Shaping a minibinder against NADH-quinone oxidoreductase subunit C

The starting design is a 67-residue, three-helix minibinder that rests mainly on its second and third helices. Its target is NADH-quinone oxidoreductase subunit C from Chloroflexota, or possibly one domain of it. Every structure and binding effect described here is computed, not measured.

Target sequence: MSTILYPENLLEILPDDLKNSINDTNSDSISISPSEVLKFAKFFRNDPRLQMETIISLTGVDYIEFFEIVYHLRSMKRNTSMIFCTQIFDRSDPNLPSVSSIWRGADLQEREVFDLMGIRFTNHPNMSRILLWEGFNGHPLRKDFEYIDLTDKNNAS

Starting binder: SIEEILKRMKKEAKEAYKKGDKEAFRETLVISARELREAAAEDGSLTEEELKEKFKKALEELEKELN

Backbone model:
Amino acid sequence: MSTILYPENLLEILPDDLKNSINDTNSDSISISPSEVLKFAKFFRNDPRLQMETIISLTGVDYIEFFEIVYHLRSMKRNTSMIFCTQIFDRSDPNLPSVSSIWRGADLQEREVFDLMGIRFTNHPNMSRILLWEGFNGHPLRKDFEYIDLTDKNNAS
Amino acid sequence: SIEEILKRMKKEAKEAYKKGDKEAFRETLVISARELREAAAEDGSLTEEELKEKFKKALEELEKELN
Repeated sequence: MSTILYPENLLEILPDDLKNSINDTNSDSISISPSEVLKFAKFFRNDPRLQMETIISLTGVDYIEFFEIVYHLRSMKRNTSMIFCTQIFDRSDPNLPSVSSIWRGADLQEREVFDLMGIRFTNHPNMSRILLWEGFNGHPLRKDFEYIDLTDKNNAS
Repeated sequence: SIEEILKRMKKEAKEAYKKGDKEAFRETLVISARELREAAAEDGSLTEEELKEKFKKALEELEKELN
């Protein structure tokens, strides 16, 4: 079982420039803007007090008003874990920087989020569908997805 | 197994569709997609394209049963 680092613990470690760019905190996680994700990811991995070398999960959530990406990190060396989040308000072209350069474990998970949610991770080495075929119409994890027409009739007709 | 995951997915998605439960339908696809990715990675015998083809066939079968 890992020790959970809560926002209060992270705020004591974060340098002022990162701390000042946090959008919000709750009891479990800090929230940052999508443009800052890569900077925070590098700090979380490299800072000697954190050493978050492993990504446990990278999950997309559709709250209708925005998409949220939840990053669950682990330091095996320190036996700690933490969560941080980002919110994306643009539903027409939701995107943010990939963290696959920081954590190789994010590669396939970002492709899964792209495939099922339609959120693009910029600078990802292969941002393509991983489960759905190329001609599939839509992203089934979105709350506005219409499941009645699961295949793309427009291309078939 | 991948085949067991696909069978369960089709059953649960059909039940959710009949109830008009869009949230349960989406959740079934999410859980199944994650299980399929994990099972394929553990098994190692399927290529990415083979997994996509199996998932495509399962969804096509589901769509036929719903219509």

Helix 2 runs past the target's Glu112, Pro140 and Leu141, while helix 3 covers the target loop from Arg129 to Trp133 and reaches Thr151. Helix 1 contributes Tyr17, which leans on target Tyr147. Each mutant is compared with the baseline, the best design so far, and all substitutions are in the binder.

1. The first mutant combines E23L and L29E. Glu23 forms a salt bridge with target Lys143, and Leu29 grazes target Pro140. With these substitutions, the binder likely ranks far below the baseline. No reliable pose emerges. Putting a charge beside a nonpolar patch may be costly, though the lost salt bridge could also matter.

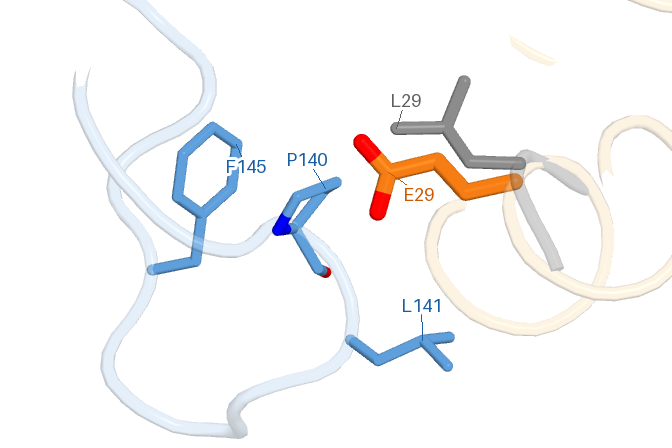
L29E, overlaid on the baseline pose near target Pro140, Leu141 and Phe145, with the old side chain gray, the new one orange and target residues blue. Only one of the repeated predictions is pictured each time, with dashes for its possible hydrogen bonds; a bond that most other predictions lack is treated as absent in the text.

2. Next come K52F and L59V. Lys52 lies along target Ile130, Leu131 and Leu132 and hydrogen-bonds to the Arg129 backbone, while Leu59 rests on target Trp133. After the change, predicted affinity is much lower, and the binder's placement is uncertain. Phenylalanine cannot make that hydrogen bond and valine has less reach, so either could be responsible.

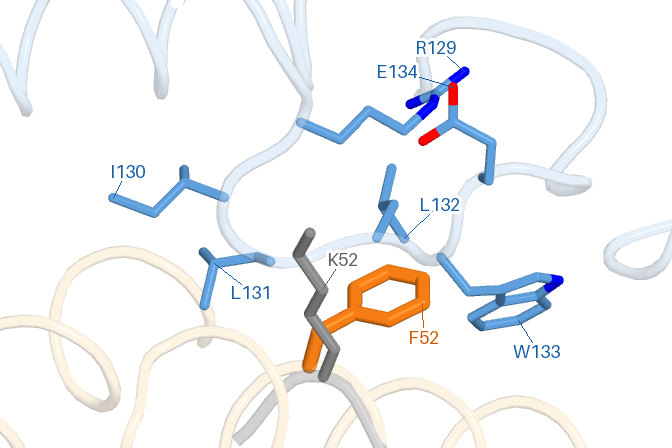
K52F, overlaid on the baseline pose beside target residues Arg129 through Glu134.

3. This mutant pairs K56R with E63Y. Lys56 touches target Trp133, and Glu63 hydrogen-bonds to target Leu150 and Thr151, close to the like-charged Asp149. In silico, its affinity is on par with the baseline, which stays. Arg56 keeps Trp133 and adds target Ser157, while Tyr63 simply lies against Thr151. Relief from charge repulsion may offset the lost hydrogen bonds.

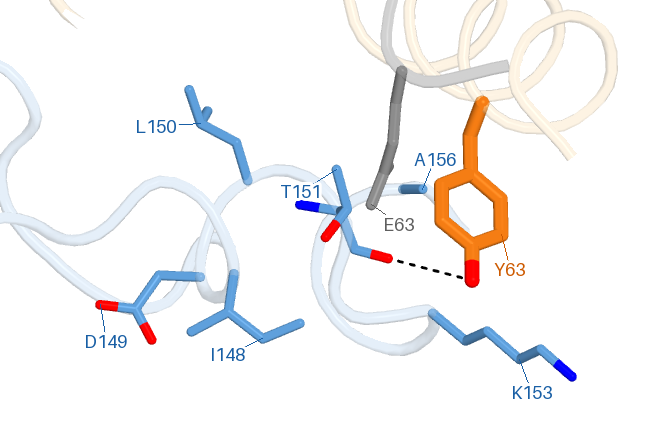
E63Y near target Asp149, Leu150 and Thr151.

4. Y17E, R34Y and F55M alter all three helices. Tyr17 sits on target Tyr147, Arg34 pairs with target Glu112, and Phe55 covers target Leu131 and Leu132. The combination seems to diminish predicted affinity, and it yields no trustworthy pose. Giving up two aromatic rings that meet the target is a plausible cause, but the three effects cannot be separated.

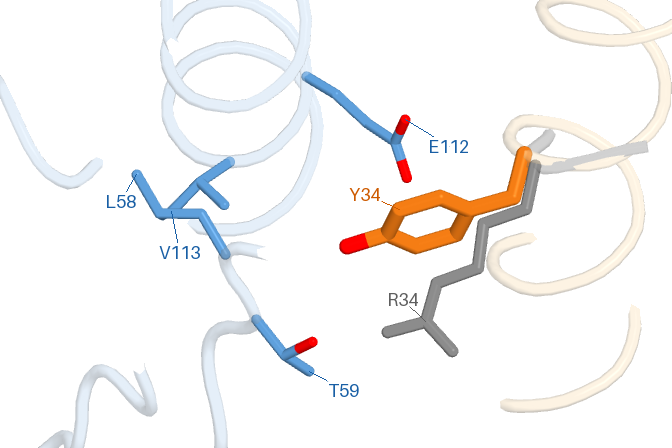
R34Y, overlaid on the baseline pose near target Glu112 and Val113.

5. R34F and R37W replace both arginines that pair with target Glu112, and K56N shortens a side chain on target Trp133. The prediction for this trio: likely a far poorer binder than the baseline. The model cannot place it with confidence. Two bulky rings probably make poor neighbors for a carboxylate left without either partner.

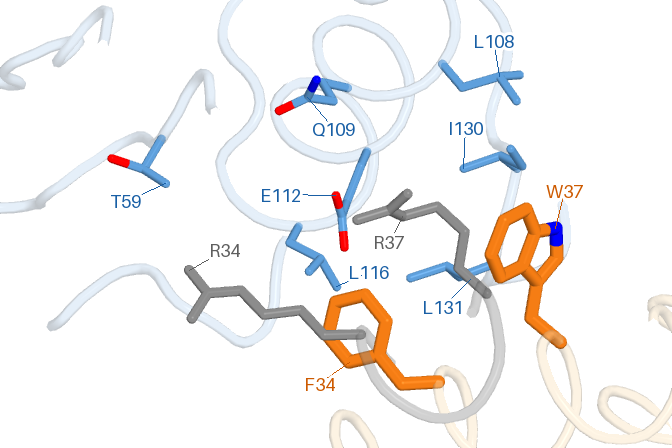
R34F and R37W near target Glu112, Leu116, Ile130 and Leu131.

6. Now R26F joins A33V. Arg26 stretches over target Pro140, Leu141 and Lys143, hydrogen-bonding to the Lys143 backbone, and Ala33 just brushes target Leu116 and Leu131. With this pair, the binder likely ranks below the baseline. There is no dependable pose to inspect, but a rigid ring at 26 or a branched residue at 33 might fit badly.

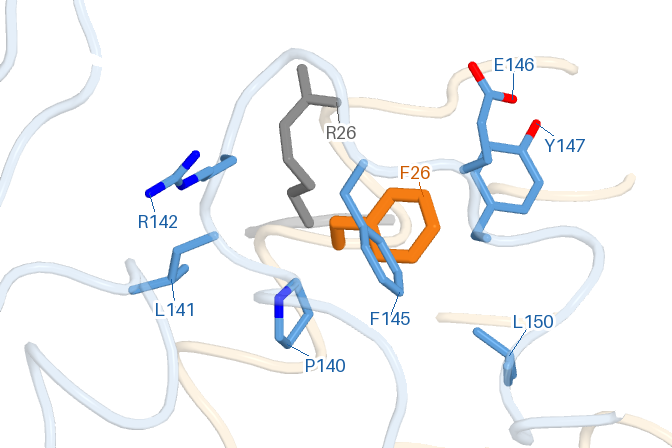
R26F, overlaid on the baseline pose near target Pro140, Leu141, Phe145 and Tyr147.

7. R26M, R34V and K56R change the residues facing target Pro140 to Lys143, Glu112 and Trp133, respectively. After these substitutions, computed affinity is about the same, so the baseline stands. Met26 settles against Pro140 and Phe145, Val34 hardly reaches Glu112, and Arg56 stays on Trp133. A flexible chain apparently suffices at 26, and the salt bridge from 34 looks dispensable, at least with Arg37 present.

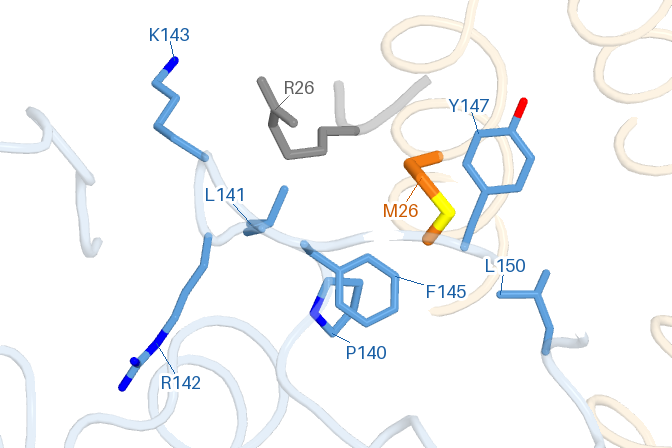
R26M near target Pro140, Lys143 and Phe145.

8. Y17M and K56V replace residues that lie against two target aromatics, Tyr147 and Trp133. In silico, the mutant's affinity declines relative to the baseline, and its pose is unresolved. Methionine lacks tyrosine's flat face, while valine is short and a poor helix former, so both may contribute.

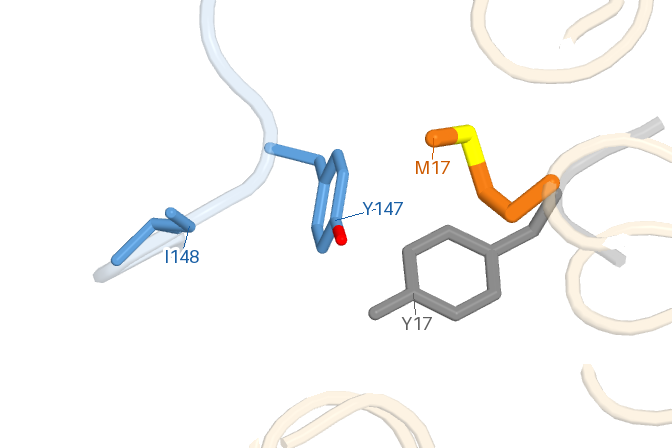
Y17M beside target Tyr147 and Ile148.

9. This mutant carries R34K and L59Y. Arg34 is paired with target Glu112, and Leu59 contacts only target Trp133. The pair seems to enhance predicted affinity greatly, and it becomes the new baseline. Lys34 preserves the salt bridge, while Tyr59 spans target Trp133, Phe136 and Ile148. The binder's Leu29 and Leu66 also pick up target Phe136 and Leu150, although a few other contacts fade. The larger ring probably fills out a hydrophobic patch, but it is not tested alone.

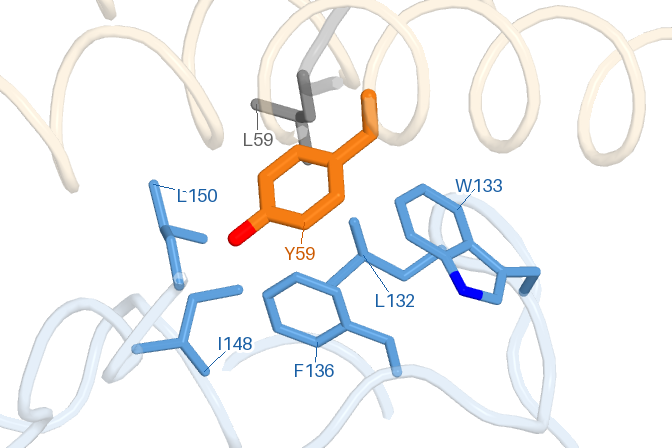
L59Y among target Trp133, Phe136 and Ile148.

10. F25L shrinks a residue resting on target Tyr147, and E48W replaces the salt-bridge partner of target Arg111. These two in the binder: likely a much poorer design than the new baseline. No convincing pose is found. The loss of an aromatic pairing, a charge pairing or both could account for it.

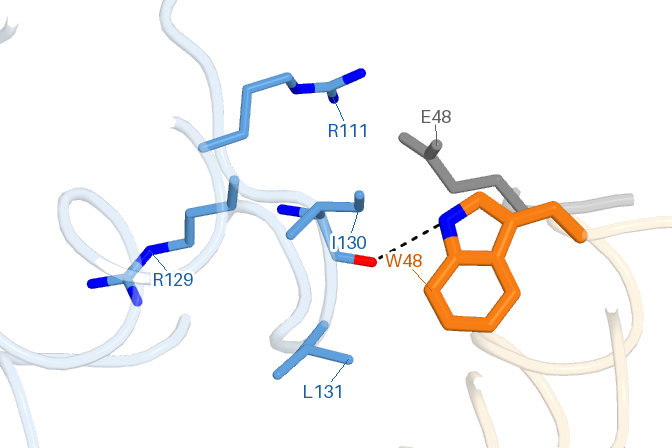
E48W near target Arg111, Arg129 and Ile130.

11. G20F, E48M and L66M come together. Gly20, in a loop, skims target Tyr147, Glu48 pairs with target Arg111, and Leu66 touches target Leu150. With all three, the binder likely ranks below the baseline. Phe20 still only skims Tyr147, Met48 trades the salt bridge for contact with target Ile130, and Met66 has no stable partner. The added hydrophobic surface apparently fails to repay those losses.

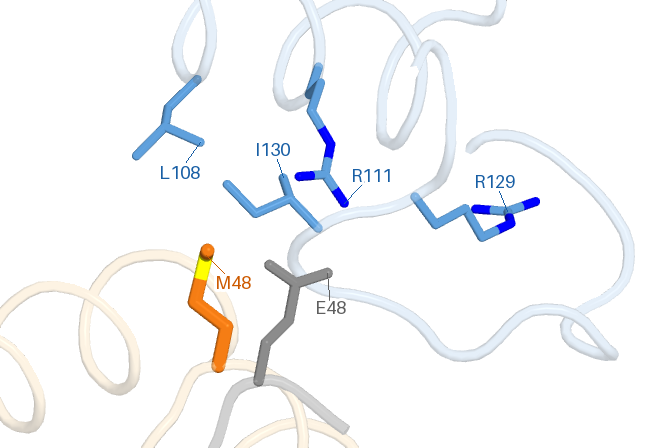
E48M near target Arg111 and Ile130.

12. The next set is M9F, R26K and D43E. Met9 and Asp43 have no lasting target contact, while Arg26 now lies on target Pro140 and Phe145, near the like-charged Lys143. After these substitutions, predicted affinity is higher, and all three enter the baseline. Lys26 keeps Phe145 and hydrogen-bonds to the target's Arg142 backbone. Binder Leu29 gains target Leu132 and Pro140, though Arg37 loses its salt bridge. Less repulsion from Lys143 may help, as might indirect effects of Phe9 and Glu43, which stay off the interface.

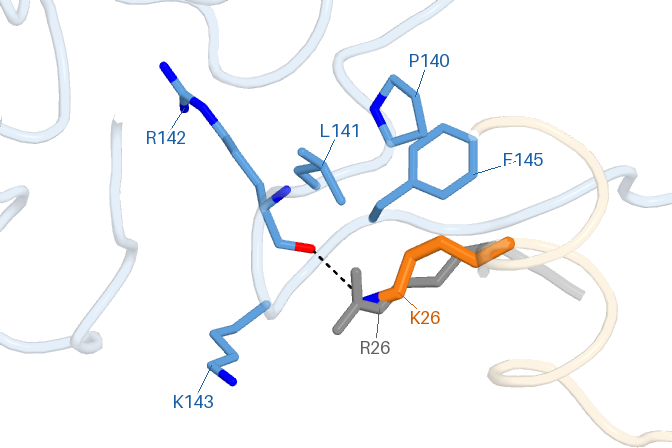
R26K near target Pro140, Arg142, Lys143 and Phe145.

13. K26F, E48L and K52R act on three polar contacts. Lys26 bonds to the target's Arg142 backbone, Glu48 pairs with target Arg111, and Lys52 engages the target's Arg129 backbone and Glu134. In silico, affinity falls far below the baseline. Phe26 meets target Phe145 and Tyr147 but has no hydrogen bond, and Leu48 scarcely touches target Ile130. Arg52 retains both polar links, so suspicion falls mainly on the other two substitutions.

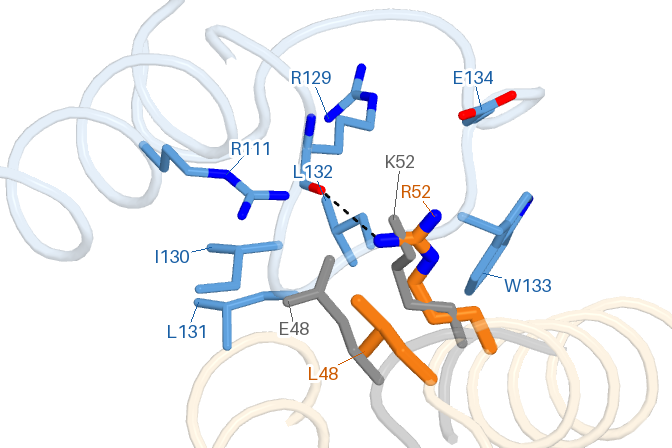
K52R and E48L near target Arg111, Arg129, Ile130 and Glu134.

14. K34R restores the original partner of target Glu112, alongside A41I and S45T at positions without steady target contact. The set seems to enhance predicted affinity and is carried forward as the baseline. Arg34 makes the same salt bridge, and Ile41 and Thr45 remain clear of the target, so the contacts do not explain the gain. The reversion does suggest that Lys34 was not the source of the earlier jump.

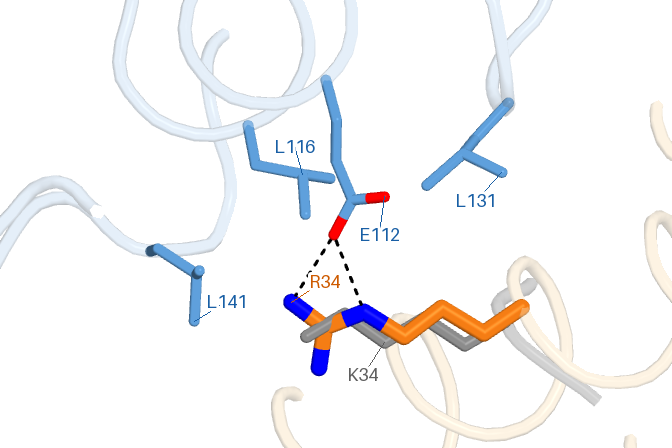
K34R near target Glu112, Leu116 and Leu131.

15. Here the substitutions are Y17T, K52E and E63Q. Tyr17 covers target Tyr147 and Leu150 and hydrogen-bonds to Asn154, Lys52 grips the target's Arg129 to Glu134 loop, and Glu63 now has no steady partner. The forecast for this mutant: likely a far poorer binder than the baseline. Thr17 barely reaches the target and Glu52 retains only Trp133, while Gln63 gains Leu150. Losing the ring and placing an acid near Glu134 probably both hurt.

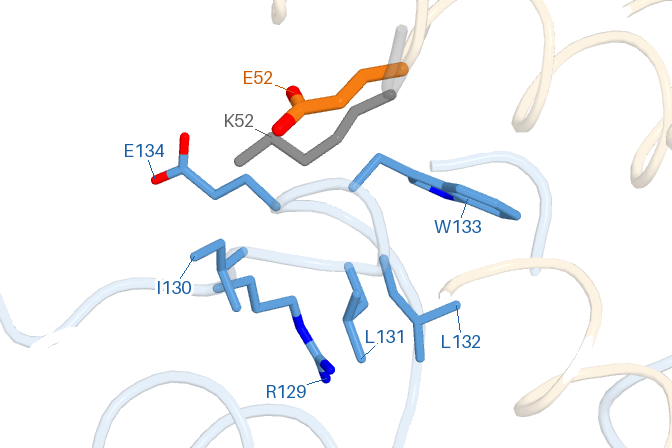
K52E beside target residues Arg129 through Glu134.

16. K22L, F25V and F55V shorten three side chains. Lys22 and Phe25 lie on target Tyr147, and Phe55 on target Leu132 and Trp133. With these substitutions, the binder likely ranks far below the baseline. Leu22 loses contact, Val25 still touches Tyr147, and Val55 keeps only Trp133. Binder Tyr17 also slips off Tyr147, suggesting that these residues work as a cluster.

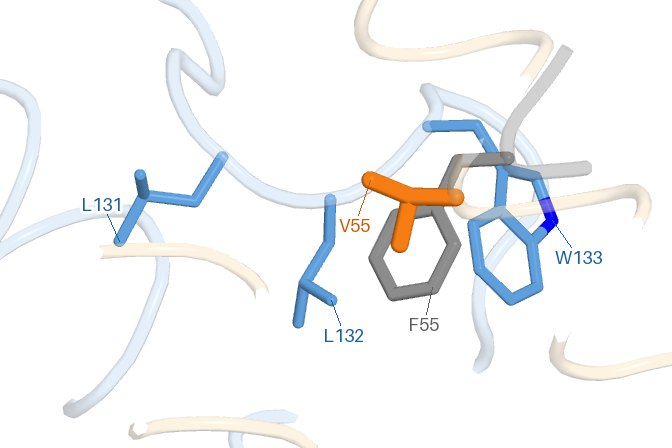
F55V near target Leu131, Leu132 and Trp133.

The best design overall is mutant 14, which differs from the start by M9F, R26K, A41I, D43E, S45T and L59Y. It is predicted to bind far better than the starting design, with a confidently modelled interface.

Final binder: SIEEILKRFKKEAKEAYKKGDKEAFKETLVISARELREAAIEEGTLTEEELKEKFKKAYEELEKELN

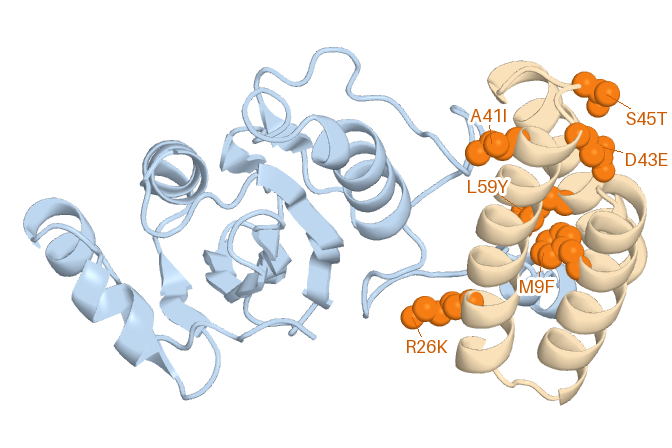
The whole final complex, with the target pale blue, the binder pale orange and side chains that differ from the start as orange spheres.

What does this target want? Since substitutions always come in groups, the lessons are inferences. The predictions favor aromatic coverage of its hydrophobic surface: binder Tyr59 across Trp133, Phe136 and Ile148, Phe55 on Leu132 and Trp133, and Tyr17 and Phe25 around Tyr147. Between them, the binder's Leu29, Val30 and Ala33 provide compact nonpolar contacts.

Around that core, the predictions favor long, charged binder side chains: Glu48 for target Arg111, Lys52 for the Arg129 backbone and Glu134, Lys26 for the Arg142 backbone, and arginine or lysine at 34 for Glu112. Lysine or arginine suits position 56, and position 63 looks more forgiving. They argue against shrinking the interface aromatics, putting acids at 29 or 52, replacing Glu48 with a hydrophobic residue, or adding rings at 26, 34, 37 or 52.